# Substitutions in a minibinder against a cysteine hydrolase

The binder covers a patch of a cysteine hydrolase where two loops meet a strand and parts of helices. This surface offers histidines and glutamines for hydrogen bonding, positively charged arginines, and nonpolar footholds on leucine, alanine, proline and tryptophan.

Target sequence: MEPIATNAALLIIDMQKGMADPTLGRRNNPDAEQHIQQLLNAWRQAQRPIIHVRHISRSGASVFRPGQPGCEFQDALHPLAHEHVVEKNVPDAFSATGLERWLHLRSIQQLVIVGVITNNSVESTARSGGNLGFDVIVAADACFTFDQTDLSGRLWAAEDVHALSLSNLAMDYARVFNTGELLDPCNPRCAF

Starting binder, 63 residues: MREKIARIPGLSPEEKRRLVEAYEEFLEDEGLEDEPGIDGYDFMQWLKEKRPELAQRFDEAER

Every structure and change in binding here is computed, not measured. Each step makes one substitution in the binder and compares it with the best design so far.

## Step 1: tyrosine in place of Lys4

The binder carrying this tyrosine is predicted to bind less well than the start. Lys4, in the binder's first helix, rests against target Ala81. The variant cannot be placed reliably on the target, so the cause is unclear.

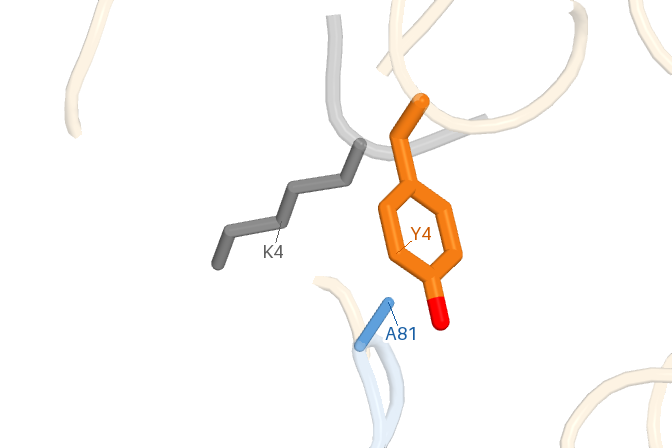
Tyrosine (orange) in place of Lys4 (gray), with target Ala81 (blue). Here and below, any dashes link polar atoms that lie close in one sampled model; the description keeps to bonds found in a majority of the models.

## Step 2: isoleucine in place of Glu62

Expect isoleucine to weaken binding greatly. Glu62, in the binder's fourth helix, lies against target Leu80 and Ala81 and hydrogen-bonds to His82 and the Ala81 backbone. No dependable complex emerges for the variant, plausibly because isoleucine's side chain cannot make those bonds.

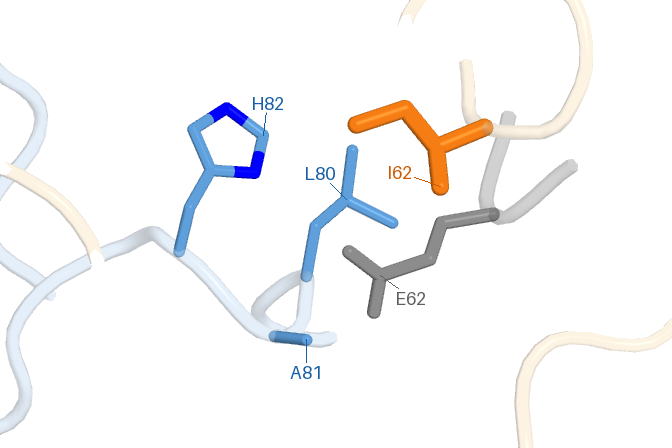
Isoleucine in place of Glu62, with target Leu80, Ala81 and His82.

## Step 3: asparagine in place of Arg63

Think of asparagine as a predicted downgrade to binding. Arg63, the binder's last residue, leans on target Arg44. A shorter side chain may lose that contact, though the variant's placement is uncertain.

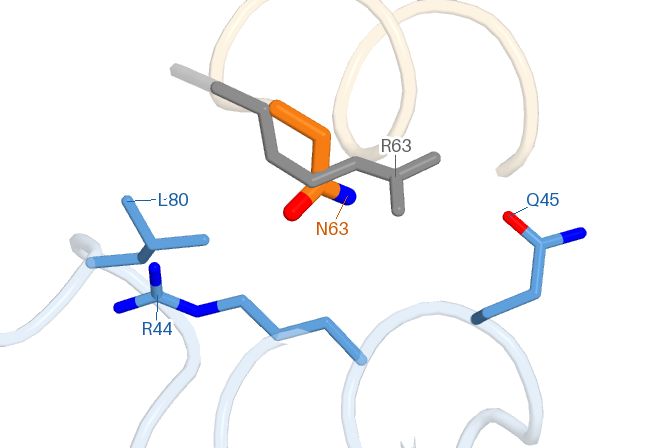
Asparagine in place of Arg63, with target Arg44, Gln45 and Leu80.

## Step 4: glutamate in place of Arg63

The model suggests that glutamate lowers affinity. An acid might seem a better neighbour than arginine for target Arg44, but no trustworthy arrangement appears to support that pairing.

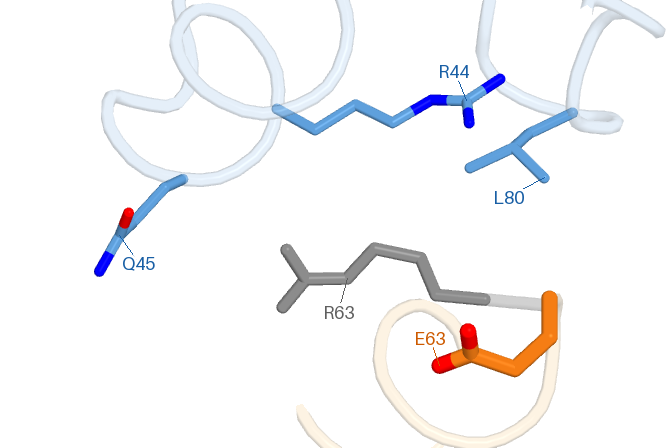
Glutamate in place of Arg63, with target Arg44, Gln45 and Leu80.

## Step 5: serine in place of Tyr41

With serine, the binder falls far below the start in predicted binding. Tyr41, in its third helix, nestles against target Pro49, Trp102 and Arg106. The variant's position is unresolved, but serine is probably too small to cover that surface.

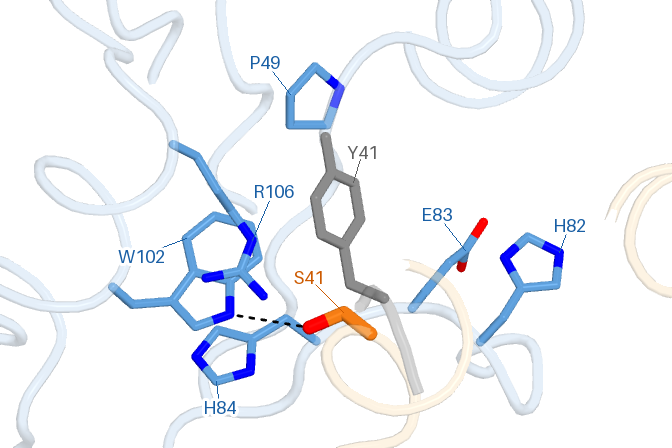
Serine in place of Tyr41, with target Pro49, Trp102 and Arg106.

## Step 6: phenylalanine in place of Tyr41

The expectation is that phenylalanine weakens binding. It keeps the ring that meets target Pro49 and Trp102, yet gives no reliable complex. Since serine costs more, both tyrosine's ring and its hydroxyl may contribute.

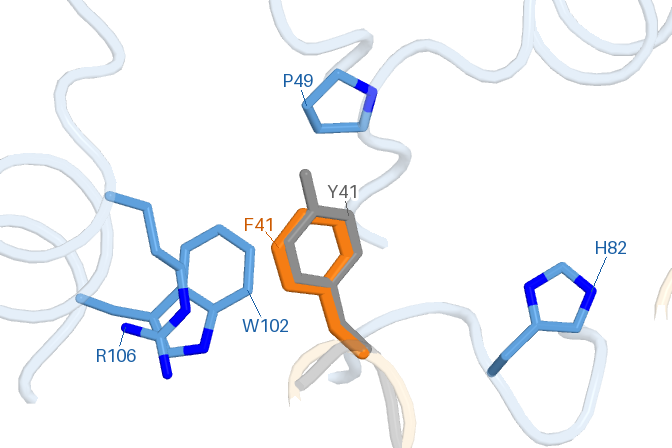
Phenylalanine in place of Tyr41, with target Pro49, Trp102 and Arg106.

## Step 7: glutamine in place of Glu62

Count glutamine as a large upgrade to predicted binding. It keeps glutamate's packing and hydrogen bonds along target Leu80, Ala81 and His82, while binder Asp59 gains packing against His82. A neutral amide may suit this loop because it is cheaper to withdraw from water than a charge. Gln62 is carried forward.

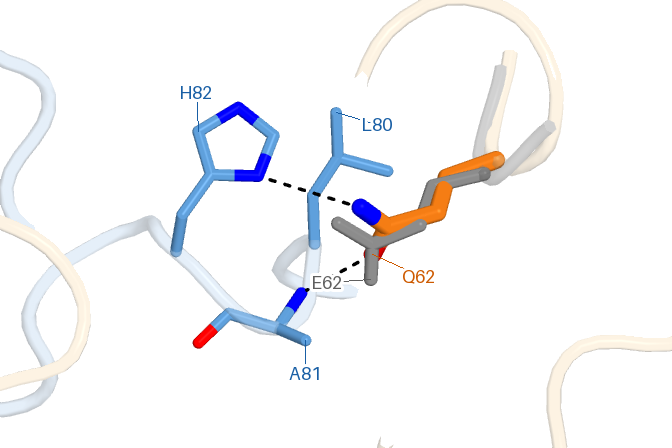
Glutamine in place of Glu62, with target Leu80, Ala81 and His82.

## Step 8: glutamate in place of Arg63, alongside Gln62

Modelled affinity drops below that of the best design so far. Arg63 now rests on target Arg44 and Leu80, whereas glutamate holds no lasting contact. Opposite charge alone seems unable to secure this end of the binder.

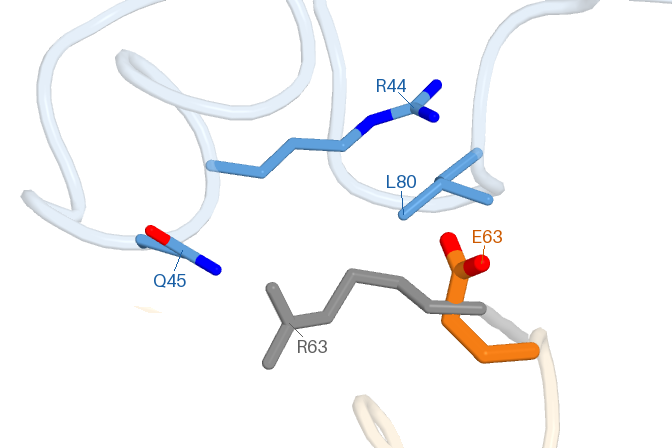
Glutamate in place of Arg63, with target Arg44, Gln45 and Leu80.

## Step 9: tyrosine in place of Arg63

The tyrosine variant trails the best design so far in computed binding. It touches target Arg44 and Leu80 just as arginine does, so the contacts do not explain the loss.

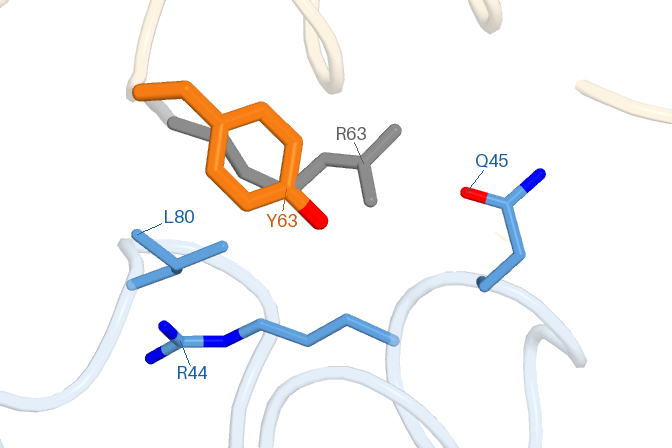
Tyrosine in place of Arg63, with target Arg44, Gln45 and Leu80.

## Step 10: leucine in place of Lys48

Expect leucine to strengthen binding. Both side chains reach from the binder's third helix to target Gln47, and leucine may help by supplying that contact without a charge. Binder Asp59 also trades its packing on target His82 for a hydrogen bond to Gln47. Leu48 is kept, joining Gln62.

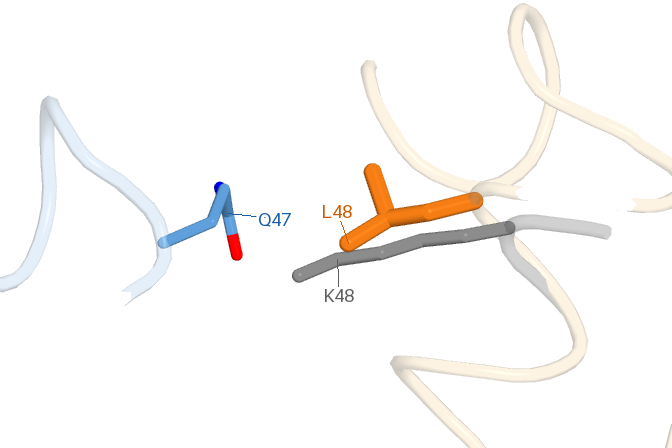
Leucine in place of Lys48, with target Gln47.

## Step 11: serine in place of Met44

Read serine as a downgrade to modelled binding. Like methionine, it touches target His82 from the third helix, but binder Asp59 loses its hydrogen bond to target Gln47. That loss or serine's smaller surface could be responsible.

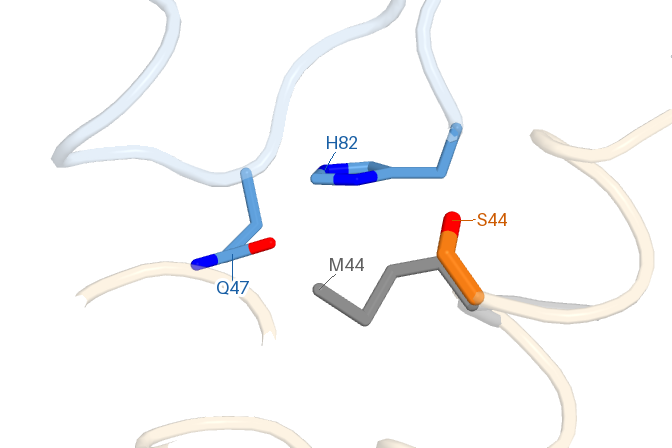
Serine in place of Met44, with target Gln47 and His82.

## Step 12: tyrosine in place of Lys4, alongside Leu48 and Gln62

The model suggests that tyrosine leaves affinity lower than before. Contact with target Ala81 survives, but binder Phe58 leaves Ala81 and His82, and binder Tyr41 loses its backbone hydrogen bond with His82. Binder Asp59 gains packing on target His82, and binder Arg63 a hydrogen bond to the target's Arg44 backbone, apparently without compensating. The bulky ring may unsettle its neighbours.

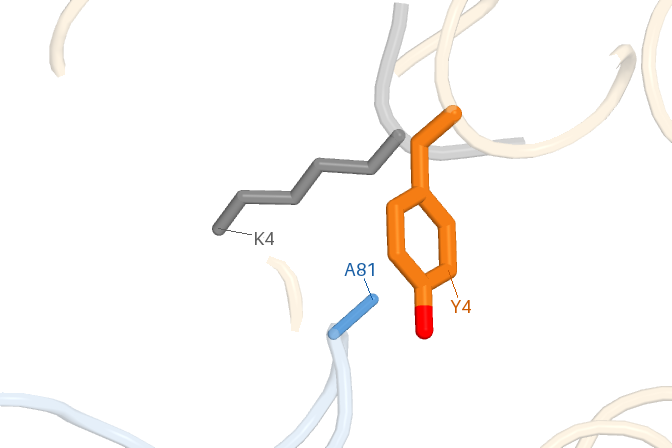
Tyrosine in place of Lys4, with target Ala81.

## Step 13: asparagine in place of Asp39

The binder carrying asparagine far outperforms the best design so far in predicted binding. Asp39, in the third helix, hydrogen-bonds to target His84 and Trp102 and lies against Trp102. Asparagine merely grazes target Arg106.

The binder's backbone takes over the hydrogen bonding, from Gly37 to target His84 and from Ile38 to target Trp102 and Arg106. This may seat the loop well enough to outweigh the packing lost between binder Tyr41 and target Arg106, and between binder Arg63 and target Leu80. Asn39 is carried forward.

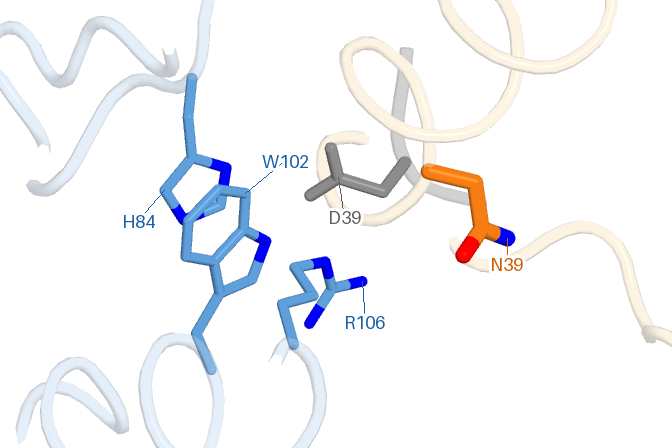
Asparagine in place of Asp39, with target His84, Trp102 and Arg106.

## Step 14: phenylalanine in place of Arg63

Phenylalanine is expected to weaken binding sharply. By now Arg63 only brushes target Arg44, Gln45 and Leu80, and the variant has no dependable placement. Such light contacts do not account for so large a loss.

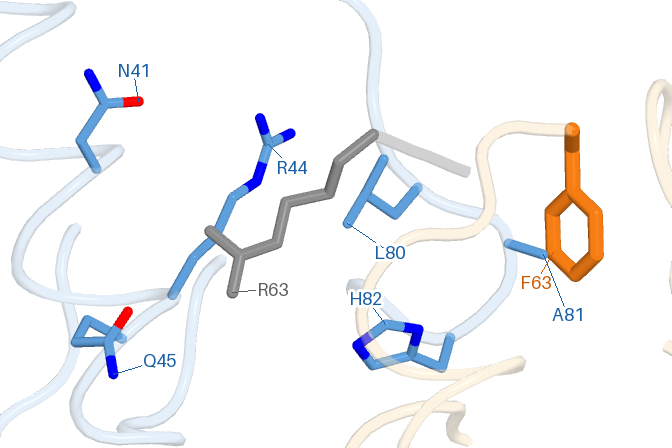
Phenylalanine in place of Arg63, overlaid on the earlier design's pose, with target Arg44, Gln45 and Leu80.

## Step 15: tyrosine in place of Asp59

Think of tyrosine as roughly neutral for predicted binding. This fourth-helix position exchanges a hydrogen bond to target Gln47 for packing against Arg44 and Leu80, perhaps an even trade. Asp59 stays.

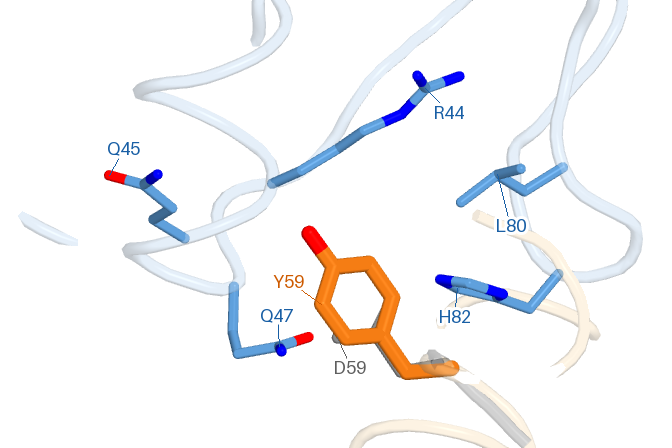
Tyrosine in place of Asp59, with target Arg44, Gln47 and Leu80.

## Step 16: valine in place of Gln62

The model puts affinity lower with valine. It still touches target Leu80 but loses the Ala81 packing and the hydrogen bonds to Ala81 and His82. Binder Phe58 also leaves Ala81, although binder Lys4 gains a bond to its backbone. As with isoleucine, the missing polar tip is a likely cause.

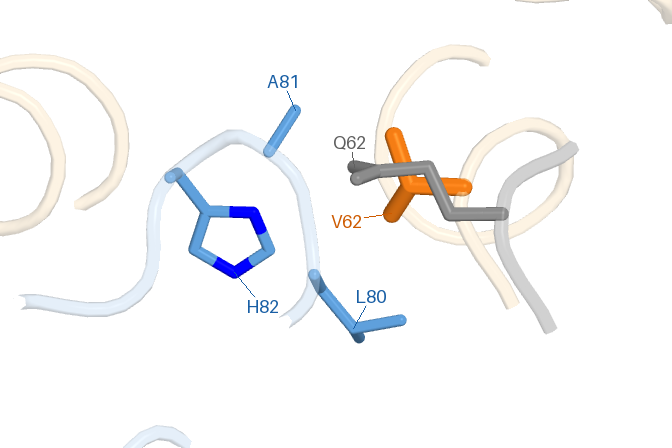
Valine in place of Gln62, with target Leu80, Ala81 and His82.

## The resulting design

The best design overall carries Asn39, Leu48 and Gln62, and is predicted to bind far better than the start.

Final sequence: MREKIARIPGLSPEEKRRLVEAYEEFLEDEGLEDEPGINGYDFMQWLLEKRPELAQRFDEAQR

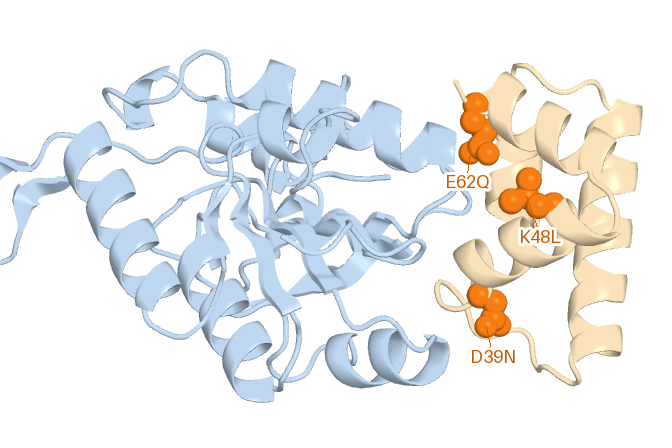
The final complex, with the target pale blue, the binder pale orange and the substituted side chains as orange spheres.

## What this target wants from a binder

The predictions favor uncharged side chains at three binder positions: glutamine at 62, hydrogen-bonding to target Ala81 and His82; leucine at 48, against target Gln47; and asparagine at 39, with the neighbouring backbone bonding to target His84, Trp102 and Arg106.

They also favor keeping binder Tyr41 against target Pro49 and Trp102, binder Met44 against target His82, and binder Lys4 beside target Ala81. Arginine outranks every replacement tried at binder position 63, for reasons the contacts leave open, while 59 accepts aspartate or tyrosine.

The substitutions to avoid, by these predictions, are branched nonpolar residues at 62, serine at 41 or 44, phenylalanine at 41 and tyrosine at 4.